Researcher: The target is the hydrogenase nickel incorporation protein HypA/HybF from Actinomycetota.

Target sequence: MGDDHTDRDHTDHTDGGHVDGNALAGDLREIFAVDLTAATGRCTGCGHRGSVAALRVYRNAPGLVARCPHCEEVVLRLVRGRDRAWLDLRGTVSLEIPLPS

Starting nanobody, numbered sequentially along the chain: QLQLQESGPGLVKPSETLSLTCTVSGGSIDDFAYIWGWIRQPPGKGLEWIGHIFSEGFADYNPSLENRVTISVDTSKNQFSLKLSSVTAADTAVYYCAREVFSEDIGTEVDVRGQGTLVTVSS

Modeller: All structures and binding effects discussed here are computed, not measured.

Researcher: What does p.Val101Ile do in the binder's CDR3?

Modeller: It is expected to reduce affinity. Val101 has no stable contact with the target, and isoleucine adds only a methylene group, yet the variant cannot be placed reliably. The contacts do not explain this.

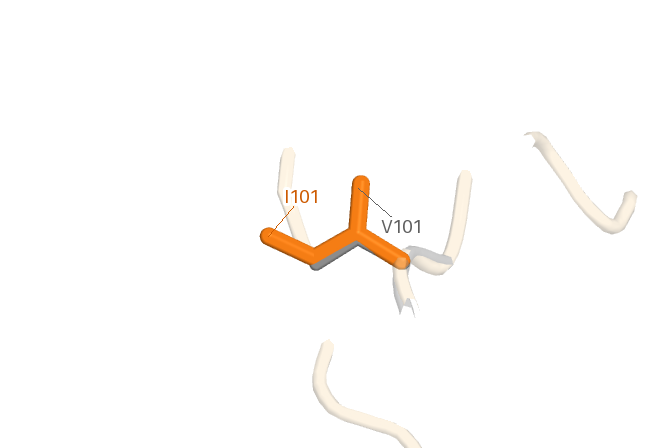
The p.Val101Ile variant laid onto the earlier pose, with the old side chain gray and the new one orange; target residues, blue in close-ups, are too distant to appear. The close-ups each come from a single predicted structure, whose polar contacts are dashed; some don't hold up in repeat predictions, and the text doesn't count them.

Researcher: And p.Phe54His/p.Phe58Leu, in CDR2?

Modeller: The pair scores below the starting design, which remains the parent sequence. Binder Phe54 rests against target Val79, and binder Phe58 against target Pro62, Val79 and Gly81. The variant has no dependable pose. A more polar histidine and a smaller leucine may cover this nonpolar patch less well, though their effects cannot be separated.

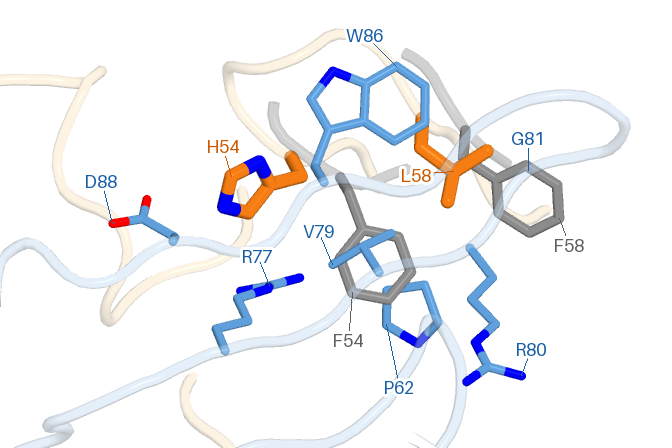
The p.Phe54His/p.Phe58Leu replacements, with target residues including Pro62, Val79, Gly81 and Trp86.

Researcher: What about p.Val101Ile/p.Ser103Thr in CDR3?

Modeller: This variant is predicted to bind better and becomes the parent sequence. Binder Ile101 makes no lasting contact, while position 103 goes from grazing target Gly17 and Tyr58 to grazing target Arg59. Since p.Val101Ile alone scores lower, the threonine makes the difference in this background. Its branched side chain might steady the loop, but such faint contacts do not establish a reason.

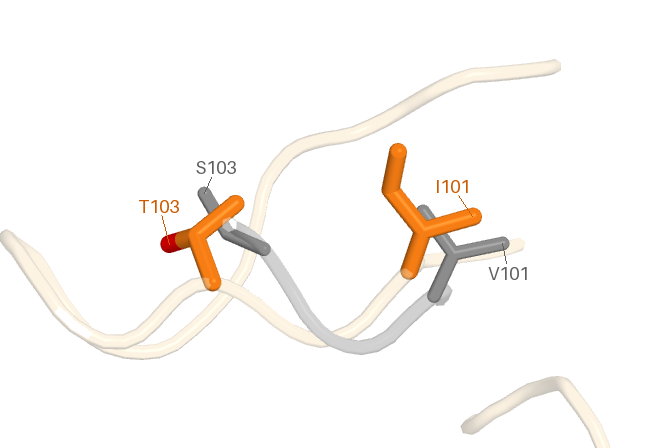
The p.Val101Ile/p.Ser103Thr replacements, with no target residue near enough to draw.

Researcher: How does p.Phe54Lys/p.Thr108Asn compare with that new parent sequence?

Modeller: It scores far below it. Binder Phe54 now lies against target Pro62 and Gly63, and Thr108 in CDR3 against target Asn60. After the replacements, no clear binding arrangement emerges. A flexible, charged lysine probably suits that uncharged surface poorly, although losing threonine's methyl group could also matter.

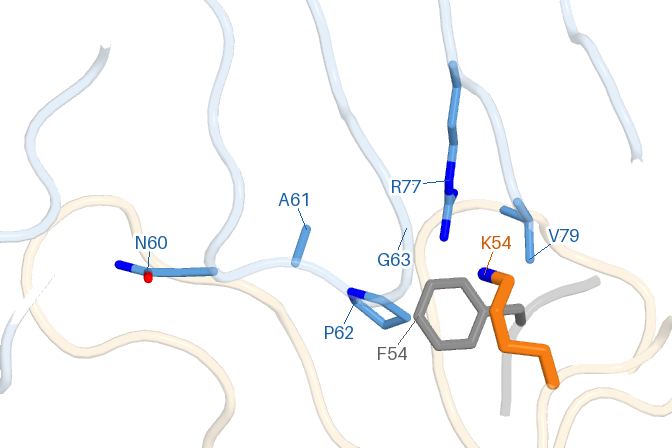
The p.Phe54Lys replacement beside target Asn60, Ala61, Pro62, Gly63, Arg77 and Val79.

Researcher: What happens with p.Ser55Ile/p.Asp60Ser in CDR2?

Modeller: This step is expected to enhance affinity, and both replacements are carried forward. Binder position 55 only brushes target Arg77, before and after. Binder Asp60 skims target Asn60, Ala61 and Pro62, whereas the serine skims just Ala61. Removing a charge beside this uncharged loop may help, but neither replacement can be credited alone.

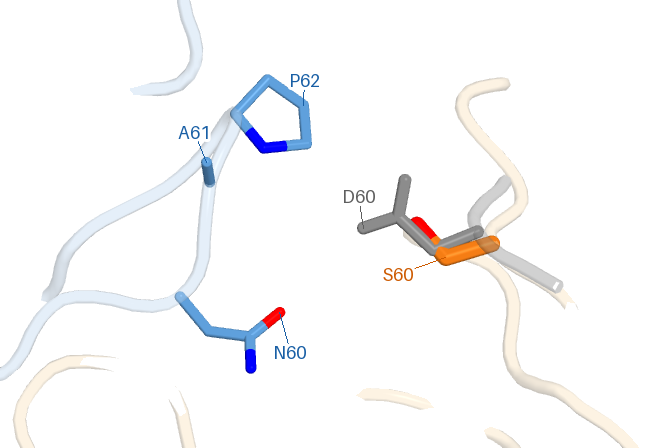
The p.Asp60Ser replacement near target Asn60, Ala61 and Pro62.

Researcher: And p.Phe54His/p.Phe102Met, across CDR2 and CDR3?

Modeller: Binding is predicted to be much worse. In the parent sequence, Phe54 covers target Pro62, Gly63 and Val79, while binder Phe102 nestles among target Tyr58, Arg59, Asn60, Leu64 and Val65. The variant's placement is uncertain. Histidine is more polar and methionine has no flat ring, so either could loosen the packing.

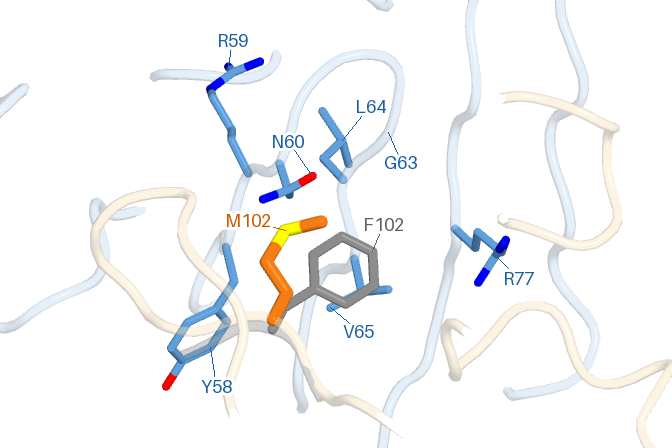
The p.Phe102Met replacement laid onto the earlier pose, among target residues including Tyr58, Asn60, Leu64 and Val65.

Researcher: What does p.Asp31Pro do in CDR1?

Modeller: It is expected to reduce affinity sharply. Binder Asp31 only lightly touches target Arg77 and Arg90, yet the proline variant has no reliable pose. Proline removes a negative charge near those arginines and restricts the backbone, which might displace the neighbouring binder residues Asp30 and Phe32.

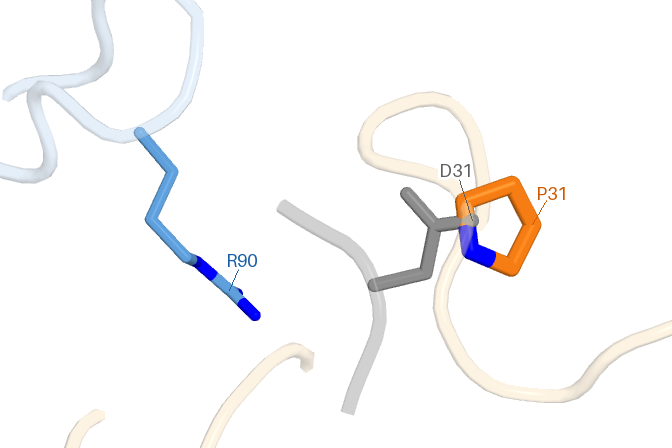
The p.Asp31Pro replacement beside target Arg90.

Researcher: How does p.Phe102Pro/p.Asp105Glu fare in CDR3?

Modeller: It scores far below the parent sequence. Binder Phe102 fits against the target strands around Tyr58 and Leu64, whereas binder Asp105 just grazes target Thr14, Gly17 and Arg59. The new contacts cannot be assigned with confidence. Losing the ring and constraining the loop seems the likelier cause, but this step does not isolate it.

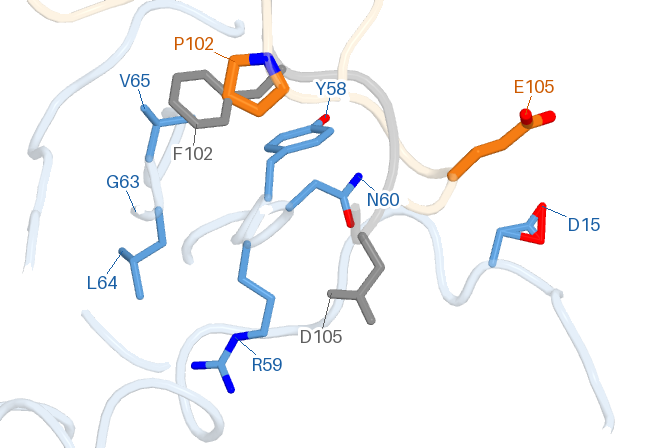
The p.Phe102Pro/p.Asp105Glu replacements, with target residues including Asp15, Tyr58, Arg59 and Leu64.

Researcher: And the positions between those, with p.Thr103Ile/p.Glu104Leu?

Modeller: That variant is predicted to bind much worse. Both original side chains brush target Gly17 and Tyr58, and the glutamate also reaches target Arg59. With the replacements, no convincing complex forms. This edge of the interface may favor polar groups that can stay in water, though the light contacts hardly explain so large a drop.

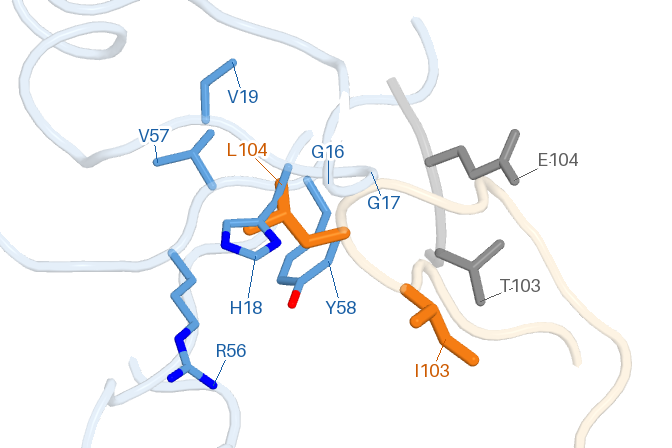
The p.Thr103Ile/p.Glu104Leu variant laid onto the earlier pose, near target residues including Gly17, His18 and Tyr58.

Researcher: What about p.Ile106Asp, further along CDR3?

Modeller: It scores above the parent sequence and takes its place. Binder position 106 keeps its backbone hydrogen bond to target Asn60, and binder Glu104 now settles against target Tyr58. A backbone bond does not require a hydrophobic side chain, and aspartate is more easily solvated, so the loop may sit more comfortably.

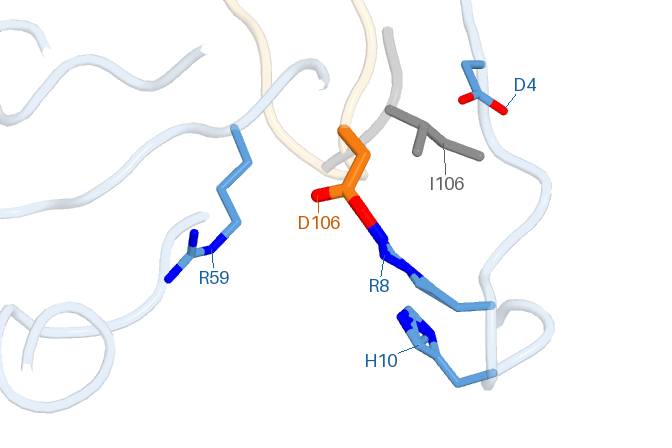
The p.Ile106Asp replacement, with the old binder laid onto the new pose, near target Asp4, Arg8, His10 and Arg59.

Researcher: What follows from p.Ala33Phe/p.Phe58Tyr, in CDR1 and CDR2?

Modeller: The pair is expected to reduce affinity greatly. Binder Ala33 sits against target Val74, and binder Phe58 against target Pro62, Val79, Gly81 and Trp86. The variant cannot be positioned reliably. A ring may not fit where alanine's methyl does, or tyrosine's hydroxyl may lack a partner on the nonpolar patch.

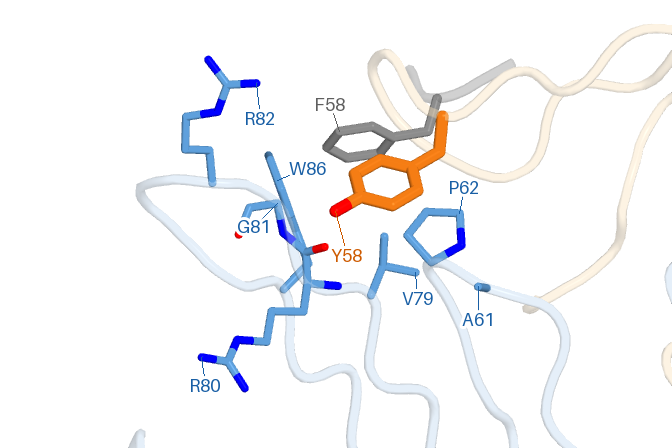
The p.Phe58Tyr replacement laid onto the earlier pose, with target residues including Pro62, Val79, Gly81 and Trp86.

Researcher: And p.Asp30Ile/p.Phe54Tyr, in the same loops?

Modeller: It is predicted to bind worse. Binder position 30 keeps its backbone hydrogen bond to target Arg90 and sheds a like charge near target Asp88, but loses its salt bridge to that arginine. Binder Tyr54 still covers target Pro62, Gly63 and Val79, though no longer Ala61, and hydrogen bonds to target Asn60, including its backbone. Meanwhile, binder His52 loses its own bond to that asparagine, and binder Phe32 loses contact with target Gly91. The new bonds apparently do not repay these losses, though the cost cannot be assigned to one replacement.

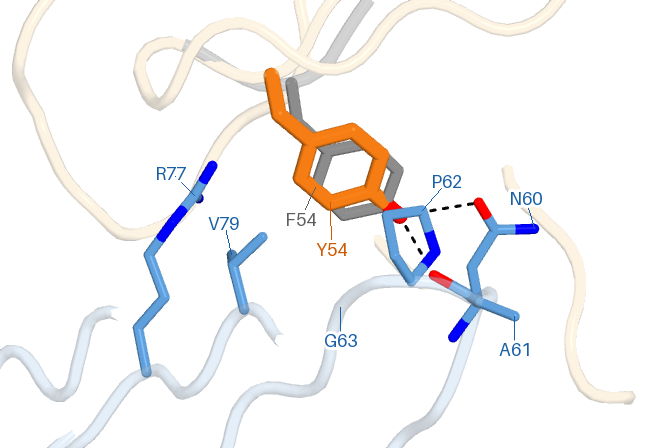
The p.Phe54Tyr replacement among target Asn60, Ala61, Pro62, Gly63, Arg77 and Val79.

Researcher: How does p.Phe32Thr/p.Phe102Met do, in CDR1 and CDR3?

Modeller: It scores far below the parent sequence. Binder Phe32 lies against target Val74, Val75, Leu76, Arg77, Asp88, Arg90 and Gly91, with a backbone hydrogen bond to Arg77. Binder Phe102 covers the patch around target Tyr58 and Leu64. Without these rings the pose is unresolved, plausibly because neither threonine nor methionine offers so broad a face.

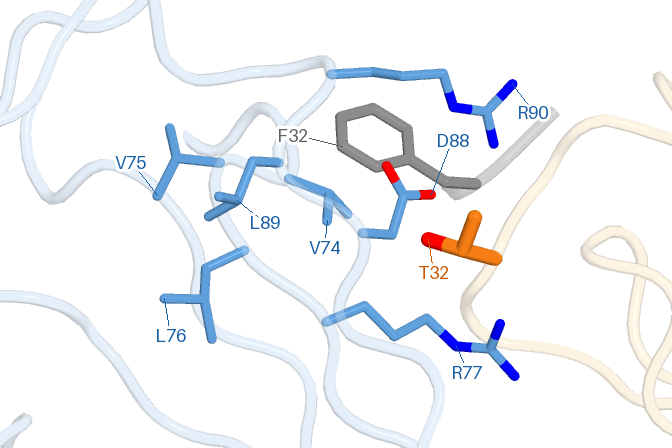
The p.Phe32Thr replacement, with target residues including Val74, Leu76, Arg77 and Arg90.

Researcher: What does p.Asp105Asn do in CDR3?

Modeller: Predicted affinity is essentially unchanged, and the parent sequence keeps Asp105. The aspartate only skims target Asp3, His5 and Gly17, and the similarly shaped, neutral asparagine makes no persistent contact. The charge here seems to matter little.

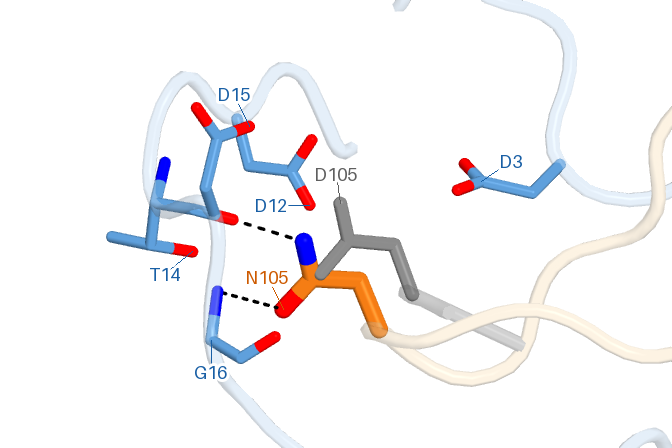
The p.Asp105Asn replacement near target Asp3, Asp12, Thr14, Asp15 and Gly16.

Researcher: What about p.Phe32Ser/p.Asp106Glu?

Modeller: Much worse binding is predicted. In the parent sequence, Phe32 spans the target surface from Val74 to Arg77 and across to Arg90, while binder Asp106 makes a backbone bond to target Asn60. No trustworthy pose remains. Glutamate preserves the charge, so shrinking the ring to a small polar serine is the more plausible cause, though unproven.

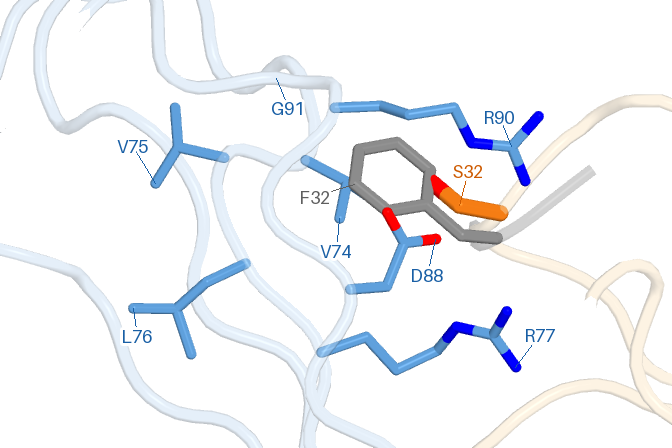
The p.Phe32Ser replacement, with target residues including Val74, Leu76, Arg77 and Gly91.

Researcher: And p.Phe32Ile/p.Thr108Tyr?

Modeller: This step is expected to reduce affinity severely. It alters both the broad contact of binder Phe32 and the fit of binder Thr108 against target Asn60, leaving the new contacts uncertain. Isoleucine is hydrophobic but may be the wrong shape to replace a ring, and tyrosine could equally crowd the asparagine.

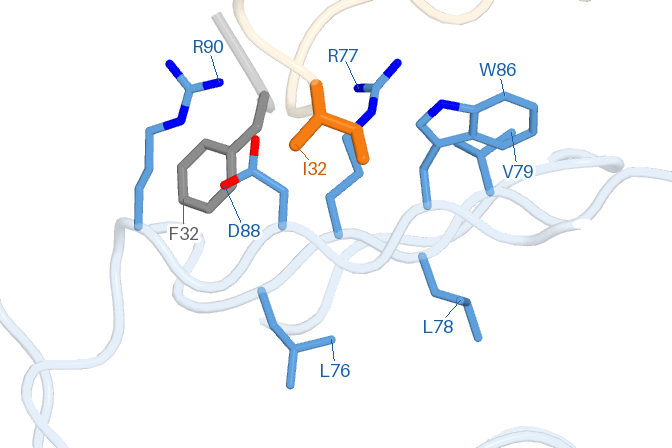
The p.Phe32Ile replacement laid onto the earlier pose, with target residues including Leu76, Arg77, Asp88 and Arg90.

Researcher: Which design comes out best overall?

Modeller: The one carrying p.Ser55Ile/p.Asp60Ser/p.Val101Ile/p.Ser103Thr/p.Ile106Asp. It is predicted to bind far better than the start, with moderate confidence in its modelled interface.

Its sequence is: QLQLQESGPGLVKPSETLSLTCTVSGGSIDDFAYIWGWIRQPPGKGLEWIGHIFIEGFASYNPSLENRVTISVDTSKNQFSLKLSSVTAADTAVYYCAREIFTEDDGTEVDVRGQGTLVTVSS

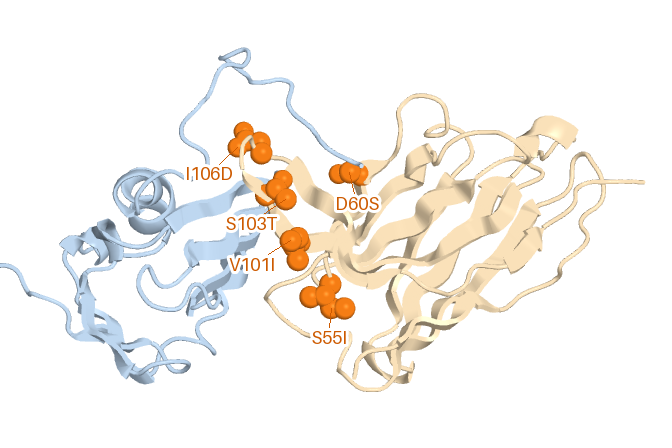
The whole final complex, with the target pale blue, the binder pale orange and the side chains that differ from the start as orange spheres.

Researcher: What does this target want from a binder?

Modeller: The predictions favor phenylalanines on its largely nonpolar patches: binder Phe32 on the target surface around Val74 to Arg77, binder Phe54 and Phe58 around target Pro62 and Val79, and binder Phe102 against target Tyr58, Leu64 and Val65. Every replacement of these rings comes paired with another, so their individual importance is inferred.

Around them, the best model has acidic binder residues Asp30 and Glu56 forming salt bridges with target Arg90 and Arg77 respectively, and a small Ala33 against target Val74. Target Asn60 is met by binder His52, Thr108 and the backbone of Asp106.

The predicted gains come at the margins, from binder Thr103 alongside Ile101, from Ile55 together with Ser60, and from Asp106. The predictions disfavor variants that shrink the rings or make them more polar, put proline at binder position 31, add bulk at 33 or 108, or make 103 and 104 hydrophobic together.